Engineer: The surface this antibody Fv covers is mostly beta strand, with some flanking residues, on NAD(P)H-dependent oxidoreductase subunit E from a Bacillota bacterium.

The target sequence is: MAILMVSVCAGTSCHLLGNQAIVDVLENMPPSLQKQVKFGYTSCLGDCGEGPCVTIGDKVLKHASPERVLDMIKEELAAKK

The starting design is: VH: EVQLVESGGGLVQPGGSLRLSCAASGFTFSSYDMHWVRQAPGKGLEWVGWIKPKLRVTDYADSVKGRFTISADTSKNTAYLQMNSLRAEDTAVYYCARFDEALDYWGQGTLVTVSS VL: DIQMTQSPSSLSASVGDRVTITCRASQDVNSRLAWYQQKPGKAPKLLIYSADSLESGVPSRFSGSGSGTDFTLTISSLQPEDFATYYCQQDLRFRDTFGQGTKVEIK

In silico complex, binder last:
Amino acid sequence: MAILMVSVCAGTSCHLLGNQAIVDVLENMPPSLQKQVKFGYTSCLGDCGEGPCVTIGDKVLKHASPERVLDMIKEELAAKK
Amino acid sequence: EVQLVESGGGLVQPGGSLRLSCAASGFTFSSYDMHWVRQAPGKGLEWVGWIKPKLRVTDYADSVKGRFTISADTSKNTAYLQMNSLRAEDTAVYYCARFDEALDYWGQGTLVTVSS
Amino acid sequence: DIQMTQSPSSLSASVGDRVTITCRASQDVNSRLAWYQQKPGKAPKLLIYSADSLESGVPSRFSGSGSGTDFTLTISSLQPEDFATYYCQQDLRFRDTFGQGTKVEIK
């Protein structure tokens, strides 16, 4: 089973811009998606001014929102097939 | 042939600092996640942390978070573990390992002893 | 963090015995479970990845099974070189965690 890695920047600016909502979505994804996704916080990526920043696989998503993160996860998992 | 060689271990006082190196050869370094795992004398394996060199994404065990920093220099095919504010309980053999479906290659380990 | 609990902590066995070691995860880890062998003074060696996939160069007497929370490593006919400590590890969630180890000793 392919595992997609998702890292949420833990920087102070990303926190103030709402990174907790993104973590909440990741924690509450449907089980079928959760089993395919390894997620957690990572150290500051150095670009929190365009936050919240999230890495999804090898790509960086800036100005992230819960909806954009979930959409990109689904896209990346479909591309791995 | 894939090889990982740790170096930089030694005796250090509590509160001191030490930097470990993991020199890699025989594979495309930037394409693999690198892990640090330690083992205190007579004890089991303890995961310390990891880095994805391509994106510089890292994570750490709670026991070392805030004190240890993992980095990588892809031009030198080398991962690093910077250890600060060392404590006696950090005494261990430190291994680096490559991740490919699991930790498929390990170095020989380097011993860090934290003692007065 | 996901807790990994191995059973038993140690066992004694004779050459030729069938040995079974279990690993239980505190949360569903799907099939993201690896098994490692470690001999004294040596680095760990990967045996099984993805719960049941045999690493290249590992003897076929080693096998892994399970998914979700309950996993098993089996050695079908124990050989002298198999006396070692065995560790499981999950790698589904951040903070890739190891079990506490199972020492396999000569009876």

How do the two meet?

Analyst: I'll mark binder residues HC or LC, for heavy or light chain, and unmarked residues are the target's. Numbering runs sequentially along each chain. CDR-H2 touches Met5, Thr42, Thr55 and Asp58, while CDR-L3 lies along the strand from Lys38 to Gly40. Every structure and outcome here is a computed prediction, untested by experiment.

Engineer: HC Leu55, in CDR-H2, rests against Thr55 and Asp58. Does HC Leu55Arg give the target a stronger partner than the starting design?

Analyst: No, a weaker one is predicted. The mutant has no reliable placement, so the cause is uncertain, though a long, charged side chain may fit poorly where leucine sits.

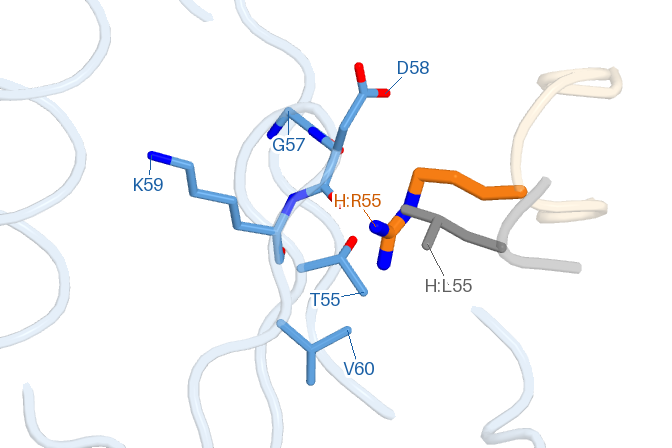
HC Leu55Arg near Thr55, Asp58 and Val60, with the old side chain gray, the new one orange and target residues blue. Each close-up shows one of several predicted models, with close polar atoms joined by dashes; a bond that most other predictions lack is treated as absent in the text.

Engineer: HC Asp33, in CDR-H1, only grazes Met5. Does HC Asp33Asn favour binding or disfavour it?

Analyst: It favours it in the prediction, and this mutant becomes the current lead. The asparagine packs against Met5, and CDR-L3 gains packing on Glu27, Gln34 and Tyr41. A neutral amide is probably easier to bury beside methionine than a charged carboxylate.

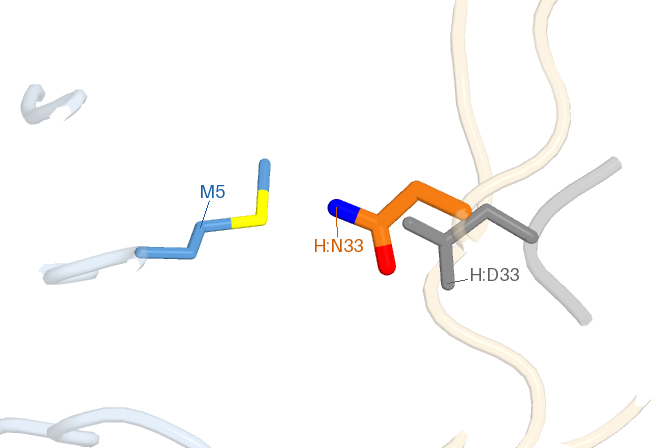
HC Asp33Asn beside the target's Met5.

Engineer: HC Glu101, in CDR-H3, touches Met1 and hydrogen-bonds to its backbone. Does HC Glu101Asp make the binder less effective?

Analyst: Yes, it's predicted to be far less effective than the current lead. The Met1 contacts survive, while LC Asn30 loses its packing on Lys35. That small change doesn't readily explain so large a drop.

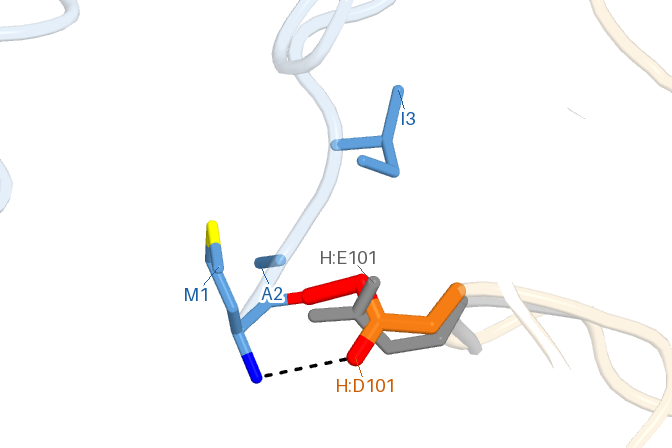
HC Glu101Asp with the target's Met1, Ala2 and Ile3.

Engineer: LC Ser31, in CDR-L1, has no consistent contact with the target. How's binding affected by LC Ser31Asp?

Analyst: Very negatively, as modelled. No dependable bound arrangement emerges, and since the serine has little to lose, the contacts offer no explanation.

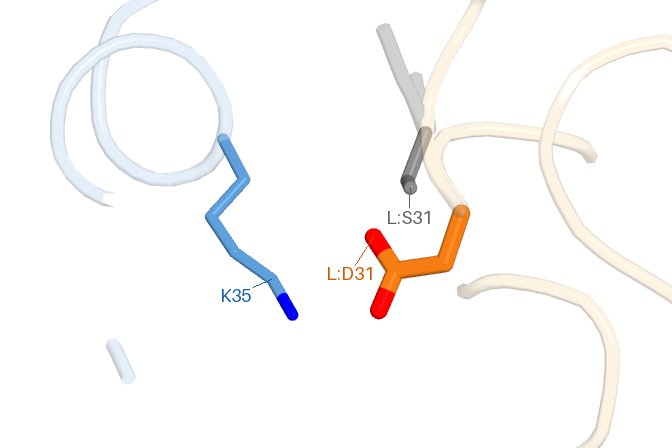
LC Ser31Asp near the target's Lys35.

Engineer: LC Phe94, in CDR-L3, lies against Met5, Ser7 and Lys38 through Tyr41, and its backbone hydrogen-bonds to that of Phe39. Does LC Phe94Trp enhance binding?

Analyst: No, it greatly reduces predicted binding, and the binder's position becomes uncertain. The larger indole may be hard to accommodate so close to the strand.

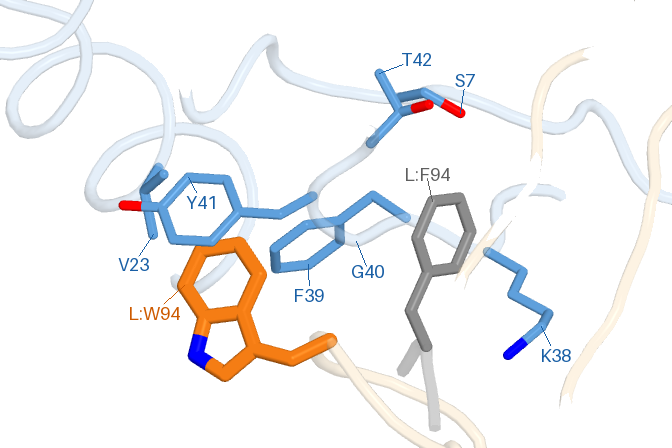
LC Phe94Trp with the target's Ser7 and Lys38 through Thr42.

Engineer: HC Lys54, in CDR-H2, leans on Asp58 and forms a salt bridge with it. Does HC Lys54Arg make a stronger partner?

Analyst: No, a much weaker one is expected, with no trustworthy complex to inspect. Arginine keeps the positive charge, so the trouble may lie in its broader tip and different bonding geometry.

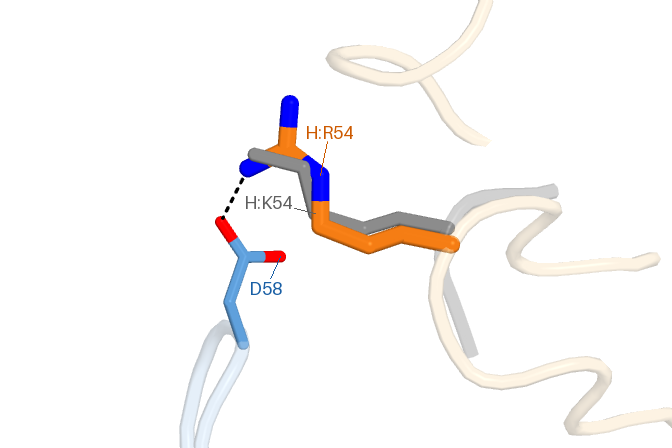
HC Lys54Arg beside the target's Asp58.

Engineer: Back to LC Phe94, on Met5 and the Phe39 strand. Does LC Phe94Ile favour binding or disfavour it?

Analyst: Neither, it seems from the prediction, so the current lead stays. Isoleucine keeps the backbone bond and most of the packing, though not on Tyr41. HC Phe99 gains Met5, LC Arg93 gains a backbone hydrogen bond to Lys38, and LC Asn30 comes off Lys35. An aromatic ring appears dispensable here.

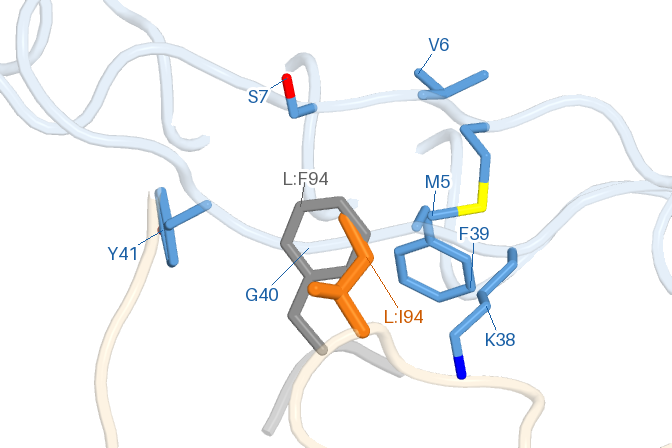
LC Phe94Ile with the target's Met5 through Ser7 and Lys38 through Tyr41.

Engineer: Take HC Leu55Val + HC Glu101Phe + LC Asp91Val + LC Leu92Gly. The old HC residues touch Thr55, Asp58 and Met1. In CDR-L3, LC Asp91 hydrogen-bonds to Lys38, while LC Leu92 touches Gln34 and pairs backbones with Phe39. Is this mutant less effective at binding?

Analyst: Yes, far less, by the computation, and it finds no convincing pose. Removing an acid near Lys38 and loosening the loop with glycine could both hurt, but no single swap can be blamed.

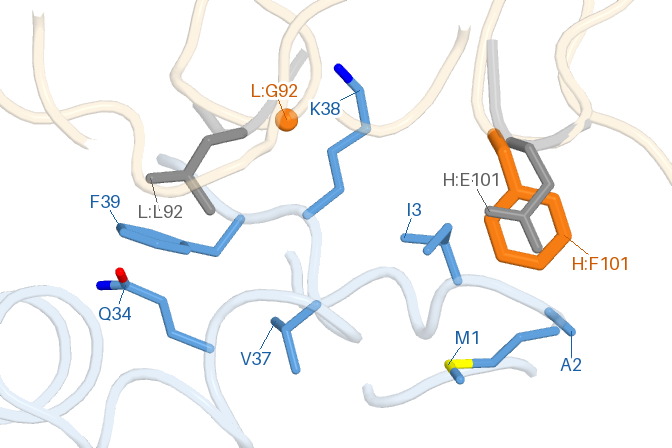
HC Glu101Phe and LC Leu92Gly, laid onto the earlier design's pose, with the target's Met1, Ile3, Gln34 and Phe39.

Engineer: LC Arg93, in CDR-L3, lies against Phe39 and Glu27, forming a salt bridge with the latter. How's binding affected by LC Arg93Leu?

Analyst: Negatively, with a large predicted loss and no well-defined complex. Leucine can't pair with the acid and lacks arginine's reach, and either could matter.

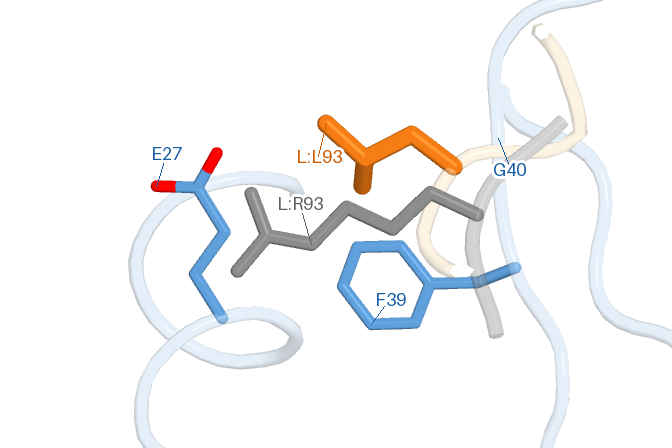
LC Arg93Leu with the target's Glu27, Phe39 and Gly40.

Engineer: Consider HC Thr58Leu + LC Asn30Tyr + LC Phe94Trp + LC Asp96Glu. HC Thr58 bonds through its backbone to Thr42, and LC Asn30 hydrogen-bonds to Pro31 and Gln34. LC Phe94 covers the Phe39 strand, and LC Asp96 pairs with the charge of Lys38. Does this mutant enhance binding?

Analyst: No, it reduces modelled binding. The Thr42 bond and Lys38 salt bridge persist, and HC Leu58 adds a backbone bond with Ser43. But LC Tyr30 only packs, and although LC Trp94 reaches Val6, both it and LC Leu92 lose their backbone pairing with Phe39. Those lost hydrogen bonds may outweigh the gains, though the swaps' effects can't be separated.

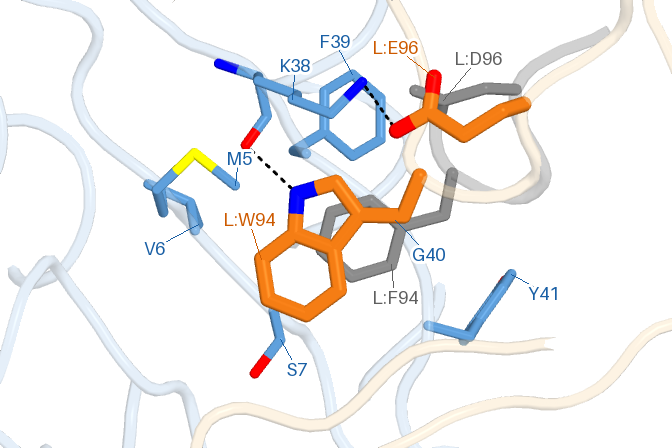
LC Phe94Trp and LC Asp96Glu with the target's Met5 through Ser7 and Lys38 through Tyr41.

Engineer: LC Asn30, in CDR-L1, touches Lys35 besides bonding to Gln34 and the Pro31 backbone. Does LC Asn30Val give the target a stronger partner?

Analyst: No, a weaker one, as computed. Valine rests on Gln34 and Lys35 without the hydrogen bonds, and CDR-L3 loses packing on Gln34 and Tyr41. This helical patch seems to prefer a polar partner.

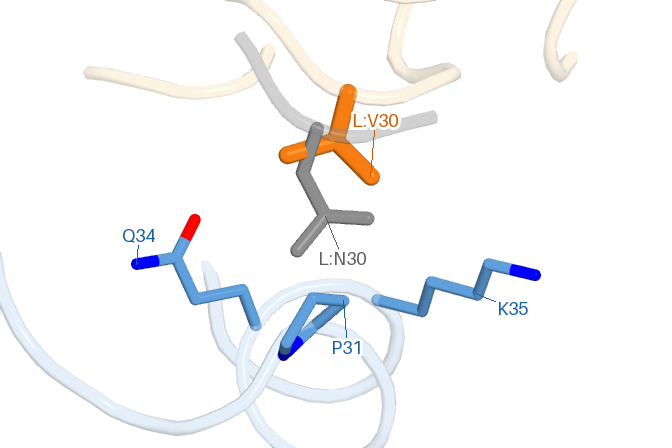
LC Asn30Val with the target's Pro31, Gln34 and Lys35.

Engineer: In the current lead, HC Asn33 sits against Met5. Does HC Asn33Lys favour binding or disfavour it?

Analyst: It strongly disfavours it in the prediction, leaving the pose unresolved. With aspartate also behind asparagine, a charge of either sign looks unwelcome beside this methionine.

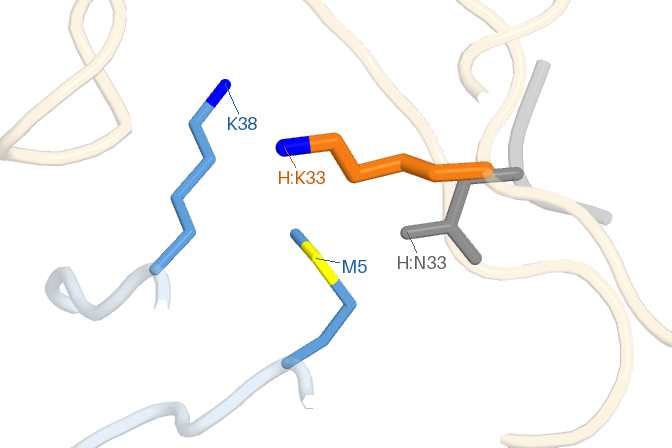
HC Asn33Lys with the target's Met5 and Lys38.

Engineer: LC Arg93 still meets Glu27 and Phe39. Does LC Arg93His render the binder less effective?

Analyst: Yes, it's expected to be much less effective, and it can't be placed with confidence. Histidine is shorter and mostly neutral, so it may share leucine's shortcomings.

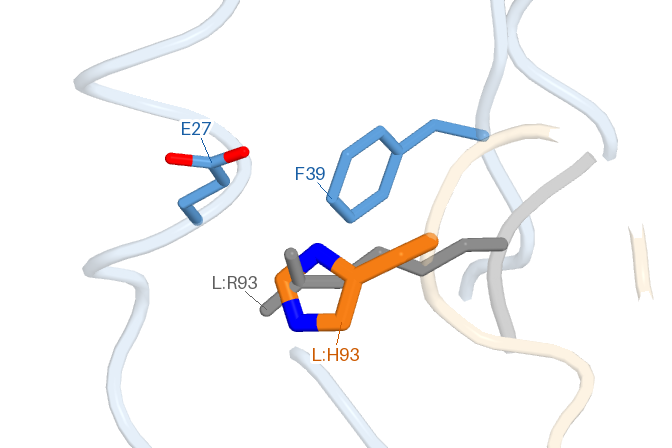
LC Arg93His with the target's Glu27 and Phe39.

Engineer: How's binding affected by HC Asn33Ala + HC Glu101Trp + LC Arg93Lys + LC Phe94Ile? In that order, the old residues touch Met5, Met1, Glu27 and the Phe39 strand.

Analyst: Negatively, by a wide predicted margin. Yet HC Ala33 still touches Met5, HC Trp101 covers Met1 through Ile3, and LC Lys93 keeps the Glu27 salt bridge. LC Ile94 holds the strand but misses Met5, and LC Asn30 leaves Lys35. HC Lys52 trades its Asp58 salt bridge for contacts with Met5, Thr55 and Gly57. That rearrangement may be costly, but I can't assign it to one swap.

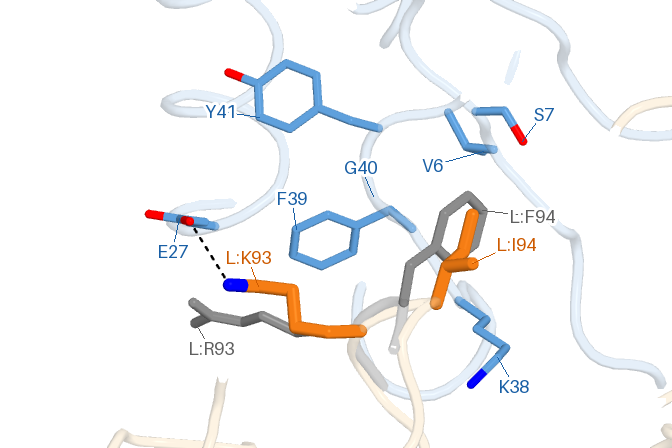
LC Phe94Ile and LC Arg93Lys with the target's Ser7, Glu27 and Lys38 through Tyr41.

Engineer: LC Phe94 holds a plain ring against Met5, Ser7 and the Phe39 strand. Does LC Phe94Tyr enhance binding?

Analyst: No, predicted binding falls sharply. Tyrosine adds hydrogen bonds to Ser7 and the Val6 backbone but loses Tyr41. LC Leu92 also stops packing on Gln34 and Phe39, and LC Arg32 on Lys35. Burying the hydroxyl and making room for it may cost more than the new bonds repay.

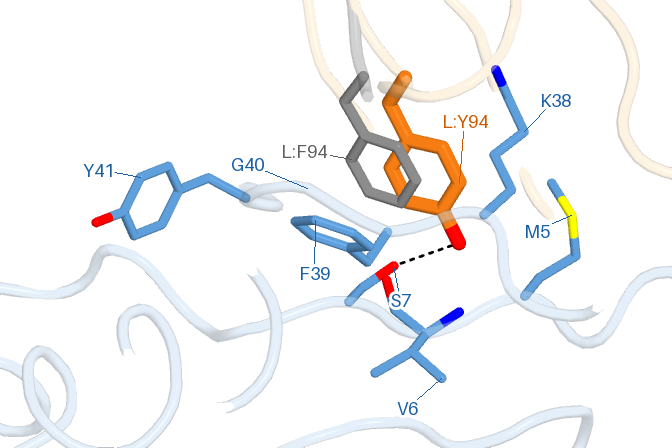
LC Phe94Tyr with the target's Val6, Ser7 and Lys38 through Tyr41.

Engineer: HC Val57, in CDR-H2, nestles against Thr42 and Leu45. Does HC Val57Arg make a stronger partner?

Analyst: No, the prediction is a weaker one. Arginine keeps Leu45 and hydrogen-bonds to Thr55, but gives up Thr42. A compact nonpolar side chain probably fits this spot better.

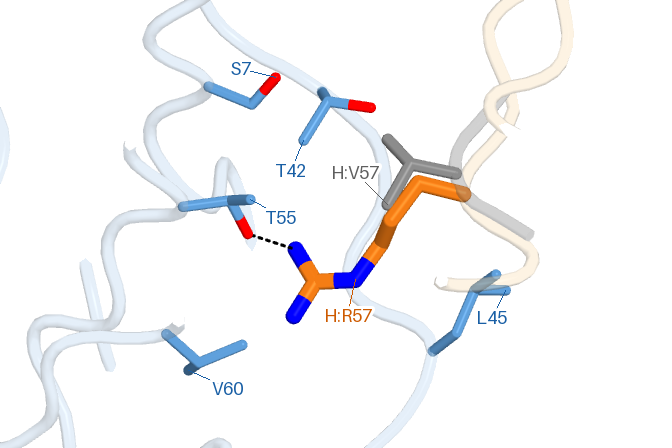
HC Val57Arg with the target's Thr42, Leu45 and Thr55.

Engineer: Take HC Phe99Tyr + HC Glu101Asp + LC Ser31Asp + LC Phe94Ile. In CDR-H3, HC Phe99 touches Lys38 and HC Glu101 touches Met1. LC Ser31 has no regular partner, and LC Phe94 lies on the Phe39 strand. Does the set favour binding or disfavour it?

Analyst: It strongly favours predicted binding, and this mutant becomes the current lead. HC Tyr99 packs against Ile3, Met5 and Lys38, while HC Asp101 touches Met1 and Ile3 and bonds to the Ile3 backbone. LC Asp31 forms a salt bridge with Lys35, and LC Ile94 keeps the Phe39 backbone bond. CDR-L1 also gains hydrogen bonds to Gln34 and Lys35, though some packing on Glu27, Lys35 and Phe39 goes.

Alone, each aspartate swap is far worse and the isoleucine is neutral, so the swaps probably depend on one another. HC Phe99Tyr never appears alone and can't be given the credit.

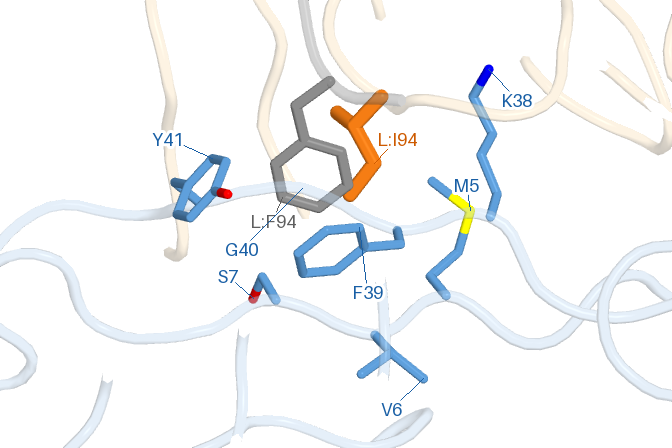
LC Phe94Ile with the target's Met5 through Ser7 and Lys38 through Tyr41.

Engineer: HC Arg56, in CDR-H2, makes no lasting contact with the target. Does HC Arg56Gly render the binder less effective?

Analyst: No, it's modelled as about equally effective, and the current lead stays. Glycine makes no lasting contact either, which suggests this side chain contributes little.

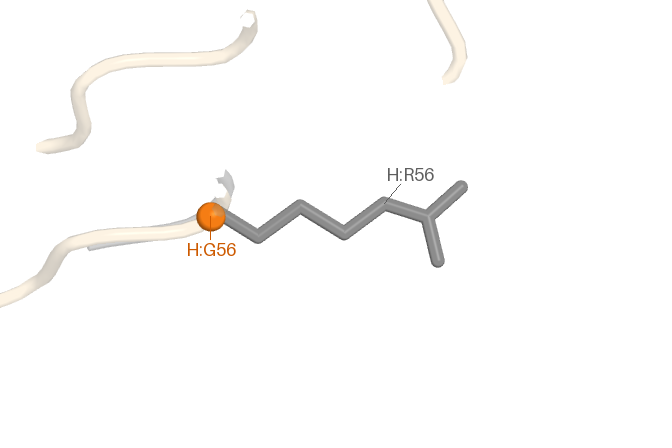
HC Arg56Gly, with no target residue close enough to be drawn.

Engineer: Which design comes out best overall?

Analyst: The one carrying HC Asp33Asn + HC Phe99Tyr + HC Glu101Asp + LC Ser31Asp + LC Phe94Ile. It's predicted to bind far better than the start, with a confidently modelled interface.

Its sequence is: VH: EVQLVESGGGLVQPGGSLRLSCAASGFTFSSYNMHWVRQAPGKGLEWVGWIKPKLRVTDYADSVKGRFTISADTSKNTAYLQMNSLRAEDTAVYYCARYDDALDYWGQGTLVTVSS VL: DIQMTQSPSSLSASVGDRVTITCRASQDVNDRLAWYQQKPGKAPKLLIYSADSLESGVPSRFSGSGSGTDFTLTISSLQPEDFATYYCQQDLRIRDTFGQGTKVEIK

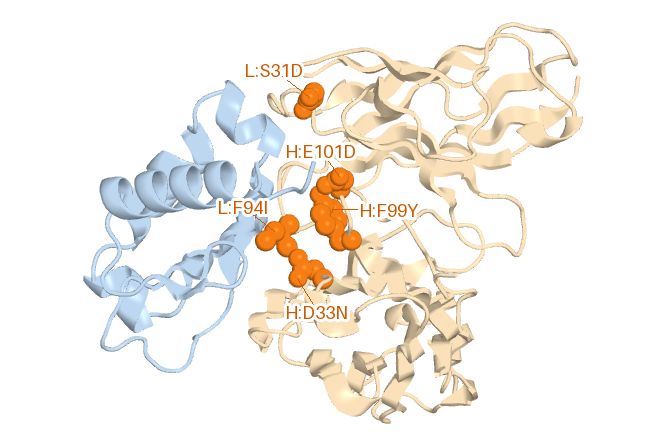
The whole final complex, with the target pale blue, the binder pale orange and side chains that differ from the start as orange spheres.

Engineer: So what does this target want from a binder?

Analyst: The predictions favour CDR-L3 lying along the target strand, with LC Leu92 and LC Ile94 pairing backbones with Phe39. LC position 94 suits a moderately sized nonpolar side chain, isoleucine or phenylalanine. Around Met5 they favour uncharged packing from HC Asn33, HC Trp50 and HC Tyr99, with aliphatic HC Leu55 and HC Val57 covering Thr55 and Thr42.

Around that core they favour matched polar groups: HC Lys52 and HC Lys54 for Asp58, LC Asp91 and LC Asp96 for Lys38, and LC Asn30 for the helical patch. LC Arg93 is worth keeping, although its final contacts are with Lys38 and Phe39, so Glu27 may not be the whole reason. LC Asp31 at Lys35 and HC Asp101 at Ile3 are favoured only within their combination.

They argue against charge at HC position 33, arginine at HC positions 54, 55 and 57, valine at LC position 30, and tyrosine or tryptophan at LC position 94. Even a swap that preserves charge or adds a hydrogen bond can lower predicted binding, so each has to be judged alongside the rest of the interface.